Mutating a nanobody against a streptococcal sensor histidine kinase

A surface built from helices, strands and loops, with aliphatic side chains lying among charged and polar ones, sets a binder a chemical problem: burying it displaces water, and polar groups that lose water need new partners. The site here belonged to a Streptococcus sensor histidine kinase. All structures and binding effects below were computed, not measured.

Target sequence: MSVSLTYLSDILLTVDSSLDLDSLSPVTQSTLSMVLRELANNVIKHSKADSCQIRLSRNRGIILEFEDDGCGFKEVTGQELQSIRERLSLVDGDLEILSQSHPTIIRVHLKEGGKA

Starting nanobody: QVQLQESGGGLVQAGGSLRLSCAASERISLNYVNGWFRQGPGKEREFAAAIIELIGLSYYADSVKGRFTISRDNDKNTVYLQMNSLKPDDTAVYYCAAVPINYVVHIRSLSDYAYWGQGTQVTVSS

A model of the two together, with the target as the first chain:
Amino acid sequence: MSVSLTYLSDILLTVDSSLDLDSLSPVTQSTLSMVLRELANNVIKHSKADSCQIRLSRNRGIILEFEDDGCGFKEVTGQELQSIRERLSLVDGDLEILSQSHPTIIRVHLKEGGKA
Amino acid sequence: QVQLQESGGGLVQAGGSLRLSCAASERISLNYVNGWFRQGPGKEREFAAAIIELIGLSYYADSVKGRFTISRDNDKNTVYLQMNSLKPDDTAVYYCAAVPINYVVHIRSLSDYAYWGQGTQVTVSS
């Protein structure tokens, strides 16, 4: 029996979240959604991935990791994902490319706003 | 627990349009998947559409692609299904559904959804 969690276009999507997203501020929620939408679109458009994984957890703020098995970035210059970096600068968040390709792993850190 | 209530069903001529609404009893969490399923006369309940608001993507059954649009208005706690170019085969009771994303194994499977509305009848005549 095949366990398929969700398909993002023809790409298998796995979501692993330990967060209560209801407890996050509206700004944090909208930032997560924008970041995830942009990353998912990049995978659909460019990566030729067969699968991707979204990992959400709490560790001194919110940690989002986005991993895919696609072709990734040819060269990391610091200009990649600029729209995401610009959005993150508004909330004092940051983005790090943990692995450039095979797999591509991107980590985003967001500070937690008010309490739940 | 989330309580869901559909509205907007009715009788419409083939080629016409309807918009279904699914109101939630409390704020719909960003980590929920929202879906629409339908059950035609003498048929089993089947997937029609779903939206994963967290990533802003929507999914459709082949039979409704290009004609139906699922959307979500978080400020109004409402999920919509815009149905255009309706056909007699679209006649069904339409059900909205919801489930936290962590519990979804297969977004198209009705057994993965935890919360269900009571349904609203859509009848398309030729």

Numbering is sequential along each chain, without an antibody scheme, and residues are the nanobody's unless labelled as target. Each candidate was made from the reference, the best design so far, and compared with it.

Modelling p.His106Arg suggested essentially unchanged binding. In CDR3, His106 had no consistent partner, and the arginine only grazed target Leu5 in a shifted pose. The starting design remained the reference.

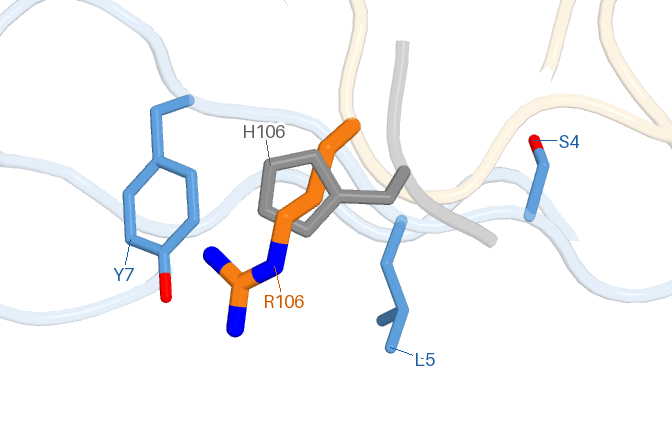
The p.His106Arg site with target Ser4, Leu5 and Tyr7, showing the old side chain in gray, the new in orange and target residues in blue. Only one of the repeated predictions is pictured each time, with dashes for its possible hydrogen bonds; the text counts only contacts that most of the models share.

Next, p.Pro100Asn/p.Val104Pro/p.His106Arg was examined, and predicted binding was little affected. None of these CDR3 positions had engaged the target steadily. The nanobody shifted, bringing Pro104 against target Leu12 and Arg106 to target Asp10, Ile11 and Leu12, while Asn100 stayed unengaged. Despite the added contacts, the candidate was not kept.

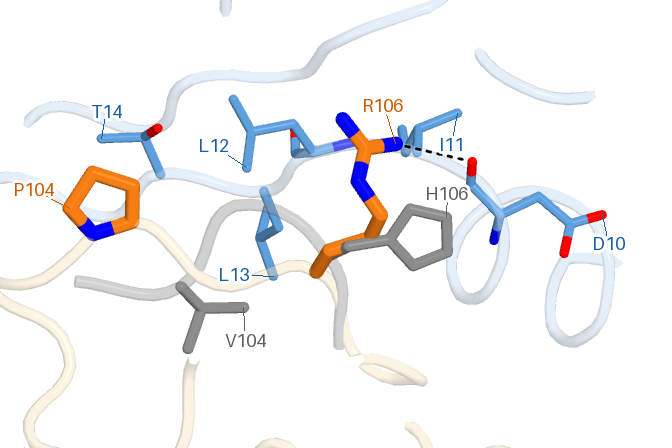
The p.Val104Pro/p.His106Arg sites along target Asp10 to Thr14, with the old binder superposed on the new pose.

With p.Tyr59Asp, computed engagement was comparable to the reference. Tyr59 in CDR2 had brushed target Tyr7, Leu8 and Ser9, and aspartate brushed only the serine. Such light contacts probably contributed little, and tyrosine stayed.

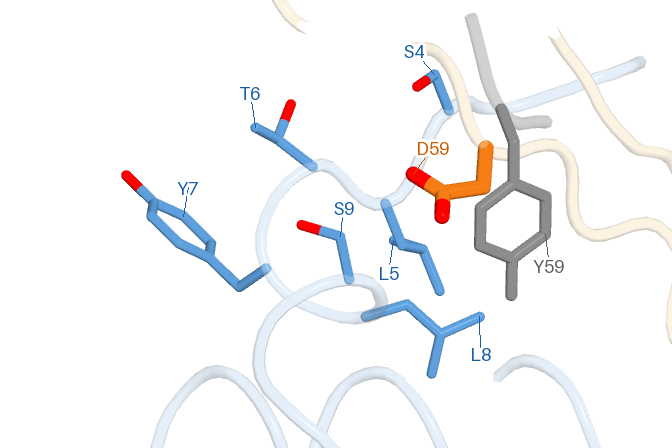
The p.Tyr59Asp site beside target Ser4 to Ser9.

When p.Val104Pro/p.His106Arg was made, predicted binding went up, and this became the reference. In a shifted pose, both previously idle positions met target Leu12, while Arg106 also lay against target Ile11 and hydrogen-bonded to the target Asp10 backbone. Elsewhere, Leu30 replaced Asn31 on target Leu21, and Leu54 gained target Val15 and Leu56. Proline may have stiffened the loop and positioned the arginine, though it was never tested alone. By comparison, p.Pro100Asn had apparently cancelled this pair's benefit.

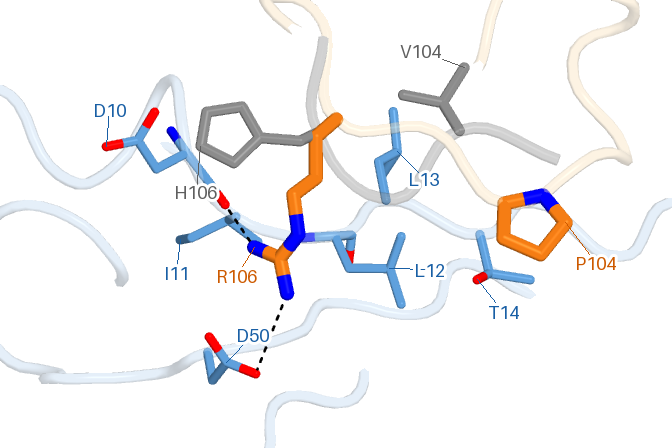
The p.Val104Pro/p.His106Arg sites with target Asp10 to Thr14 and Asp50, the old binder overlaid on the new pose.

Assessing p.Arg106Lys/p.Ile107Leu suggested poorer predicted binding, so it was dropped. Lysine kept target Leu12 but lost target Ile11 and the bond to target Asp10. Leu107 preserved the packing against target Ser9 and added a backbone hydrogen bond. Charge alone may not substitute for arginine's broad guanidinium group, although the mutations were not separated.

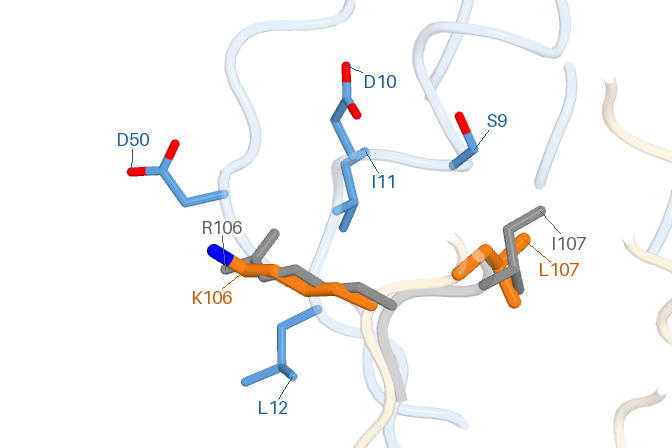
The p.Arg106Lys/p.Ile107Leu sites with target Ser9 to Leu12 and Asp50.

Then p.Leu110Ile was examined, leaving modelled binding about the same and the reference in place. Neither isomer made a lasting target contact from this CDR3 position.

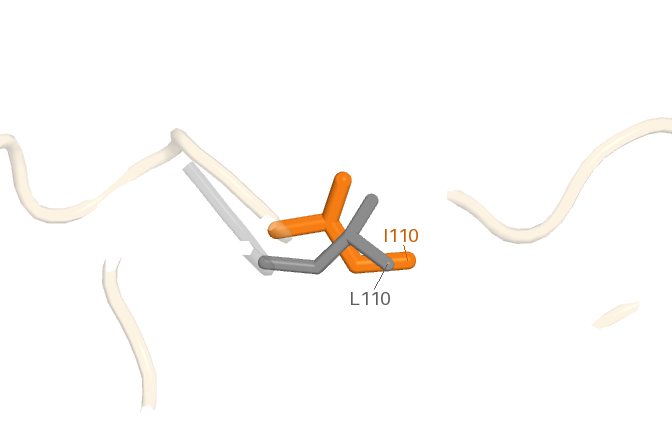
The p.Leu110Ile site, with no target residue near enough to draw.

With p.Ile52Val/p.Leu54Asn/p.Arg108Leu, predicted engagement was reduced, and the reference stood. Leu54 in CDR2 had nestled among target Val15, Leu21, Leu36 and Leu56, whereas asparagine merely skimmed the surface in an altered pose. Val52 gained target Val15, and Leu108 in CDR3 lost arginine's hydrogen bond to target Ser9. Lost hydrophobic burial plausibly outweighed the gains, including new bonds from Ser58 to target Val3 and Leu5.

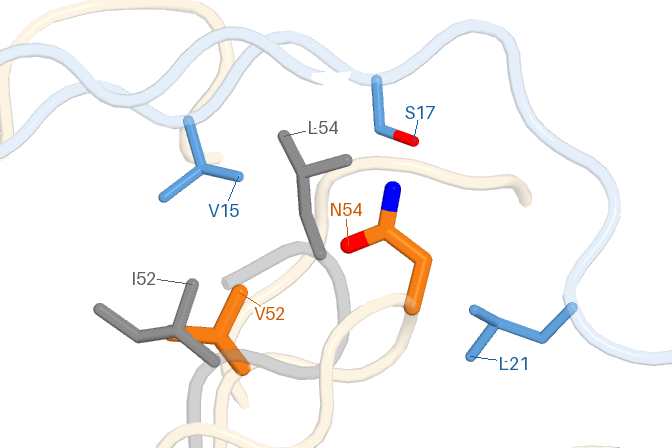
The p.Ile52Val/p.Leu54Asn sites with target Val15, Ser17 and Leu21, the old binder superposed on the new pose.

On making p.Leu30Lys/p.Val105Trp/p.Arg108Asn, computed binding went down, and the candidate was discarded. The pose moved, Lys30 in CDR1 gave up target Leu21, Trp105 lost valine's backbone pairing with target Leu13, and Asn108 let go of target Ser9. The bulky indole may have disturbed the fit along the strand, but any of these losses could have mattered.

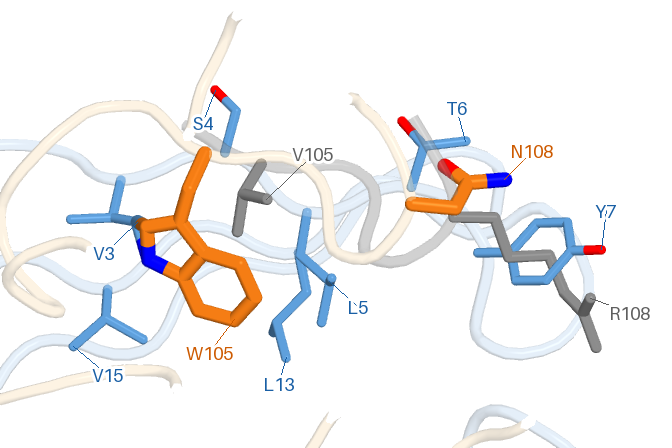
The p.Val105Trp/p.Arg108Asn sites with target Val3 to Tyr7, Leu13 and Val15.

Modelling p.Ile101Leu suggested better binding, making it the reference. This CDR3 residue retained its packing and backbone bond with target Val15 and now reached target Leu13 too. Moving the branch one carbon outward probably suited that aliphatic strand face. Asn31 also gained target Val15 and Leu21, while Leu54 lost target Val15 and Leu56.

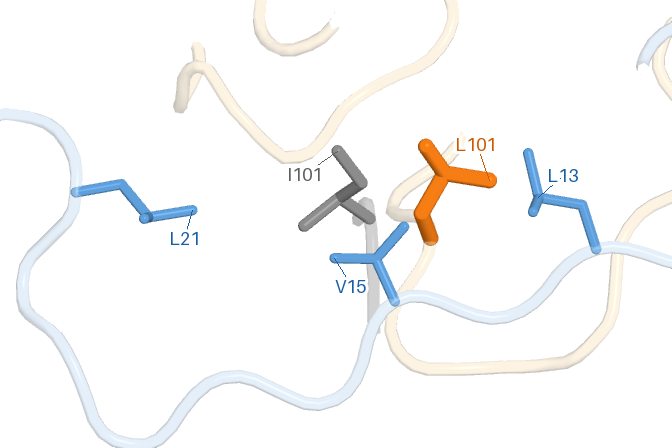
The p.Ile101Leu site with target Leu13, Val15 and Leu21.

When p.Leu57Met was examined, predicted binding hardly changed. Both CDR2 side chains rested against target Arg37, so methionine apparently offered nothing new, and leucine was retained.

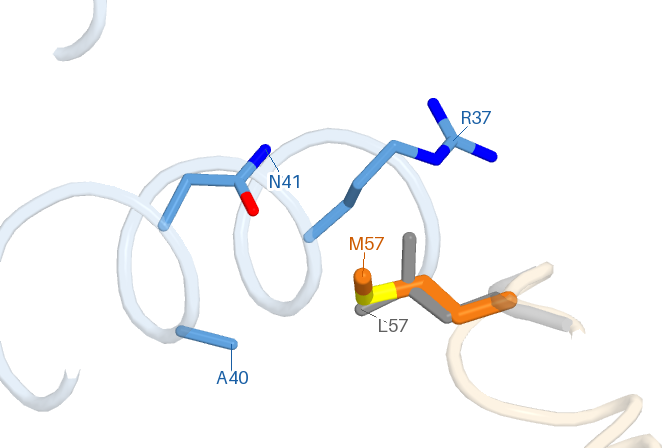
The p.Leu57Met site with target Arg37, Ala40 and Asn41.

With p.Ser29Thr/p.Asn31Leu/p.Ile55Met, computed engagement improved, and all three passed into the reference. In CDR1, position 29 still only grazed target Asp22, while Leu31 gave up a hydrogen bond but offered a nonpolar partner to target Val15 and Leu21. In CDR2, Met55 kept target Leu36, reached target Leu8 and exchanged a backbone hydrogen bond with target Ser33 for one with target Arg37. Leu54 regained target Val15. Better hydrophobic matching seems likely, though no single mutation can be credited.

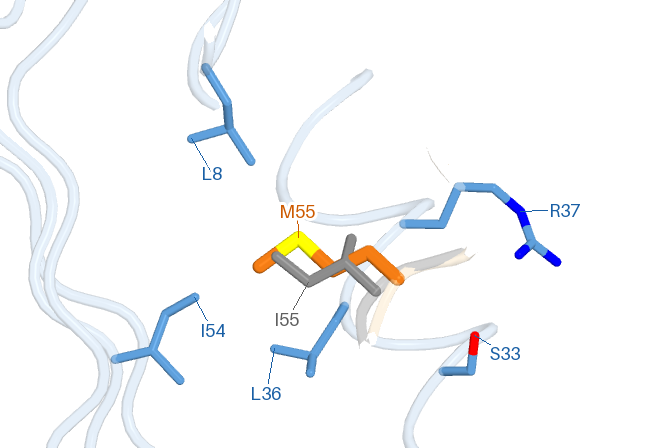
The p.Ile55Met site with target Leu8, Ser33, Leu36, Arg37 and Ile54.

Once p.Met55Phe/p.Ile107Val was introduced, predicted binding fell, so neither was kept. Phe55 lost target Leu8 but added target Leu13, Ala40 and Ile54. Val107 stayed on target Ser9, while neighbouring Arg108 lost its salt bridge to target Asp10. That loss or the rigid ring may have cost more than the extra packing returned; the contacts do not settle it.

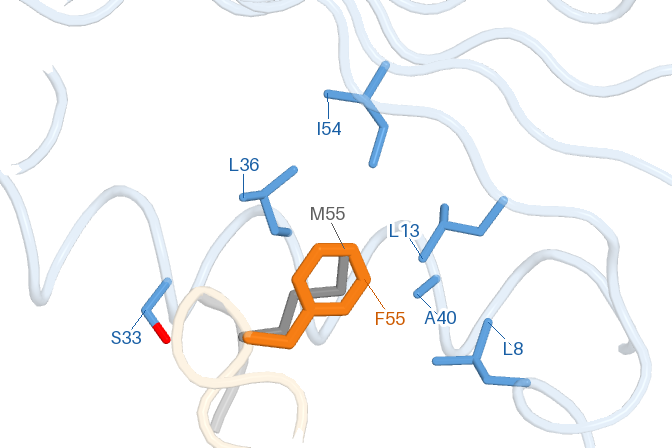
The p.Met55Phe site with target Leu8, Leu13, Leu36, Ala40 and Ile54.

Modelling p.Leu54Asp/p.Leu101Met suggested far poorer binding, and the reference held. Together the leucines had covered target Leu13, Val15, Leu21 and Leu36, but this candidate could not be placed reliably, leaving its contacts unknown. The cost of burying a carboxylate among those side chains is a plausible cause, although methionine may have contributed.

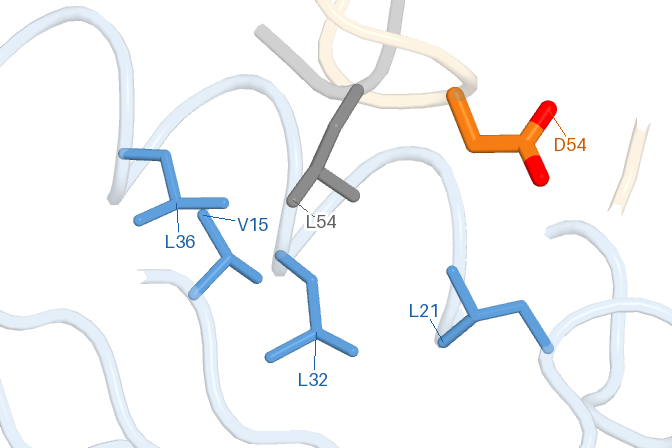
The p.Leu54Asp site with target Val15, Leu21, Leu32 and Leu36.

Next, p.Met55Ser was examined, and predicted binding was greatly diminished. Ser55 had backbone hydrogen bonds with target Ser33 and Arg37 but none of methionine's packing against target Leu8 and Leu36. A small polar residue apparently could not replace that nonpolar cover, so methionine stayed.

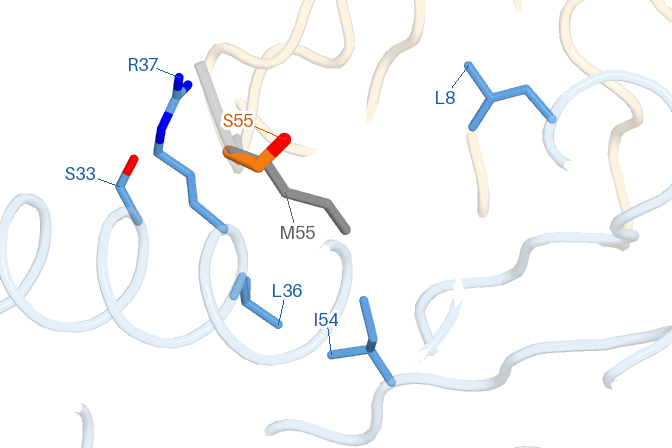
The p.Met55Ser site with target Leu8, Ser33, Leu36 and Arg37.

With p.Leu54Asn alone, computed engagement fell far below the reference. Asparagine kept target Leu21 and hydrogen-bonded to target Asp22, but left target Val15, Ser33 and Leu36. Leu30 also lost its hold on target Leu21 and Asp22. Since asparagine is close to leucine in size, polarity was the likely problem, consistent with both earlier candidates mutated here.

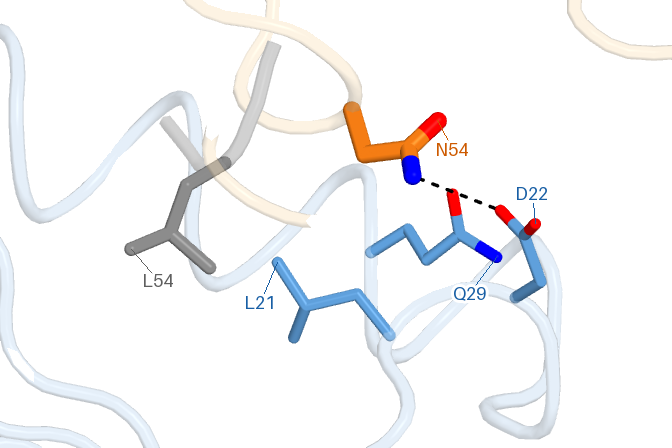
The p.Leu54Asn site with target Leu21, Asp22 and Gln29, the old binder overlaid on the new pose.

The best design overall carried p.Ser29Thr/p.Asn31Leu/p.Ile55Met/p.Ile101Leu/p.Val104Pro/p.His106Arg. It was predicted to bind far better than the start, with a confidently modelled interface.

Final nanobody: QVQLQESGGGLVQAGGSLRLSCAASERITLLYVNGWFRQGPGKEREFAAAIIELMGLSYYADSVKGRFTISRDNDKNTVYLQMNSLKPDDTAVYYCAAVPLNYPVRIRSLSDYAYWGQGTQVTVSS

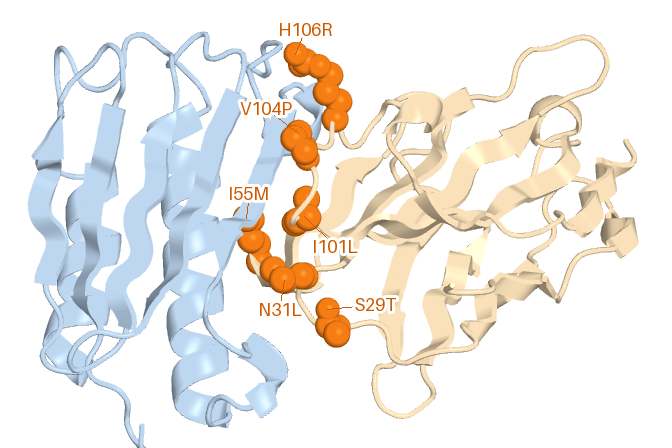
The whole final complex, with the target pale blue, the nanobody pale orange and the mutated side chains as orange spheres.

For this target, the predictions favor a nonpolar core: Leu31, Leu54 and Leu101 around target Val15, with Leu30 helping to cover target Leu21 and a long, flexible Met55 spanning target Leu8 and Leu36. They also favor a CDR3 that follows the target strand, pairing its backbone at positions 101 and 105, setting Pro104 on target Leu12, and offering Arg106 and Arg108 to target Asp10. The swaps tried at 57, 59 and 110 made little difference. The clearest things to avoid are polar or charged residues at 54 and a small polar one at 55. Aromatic bulk at 55 or 105 and replacement of either arginine were also disfavored, though only tested alongside other mutations.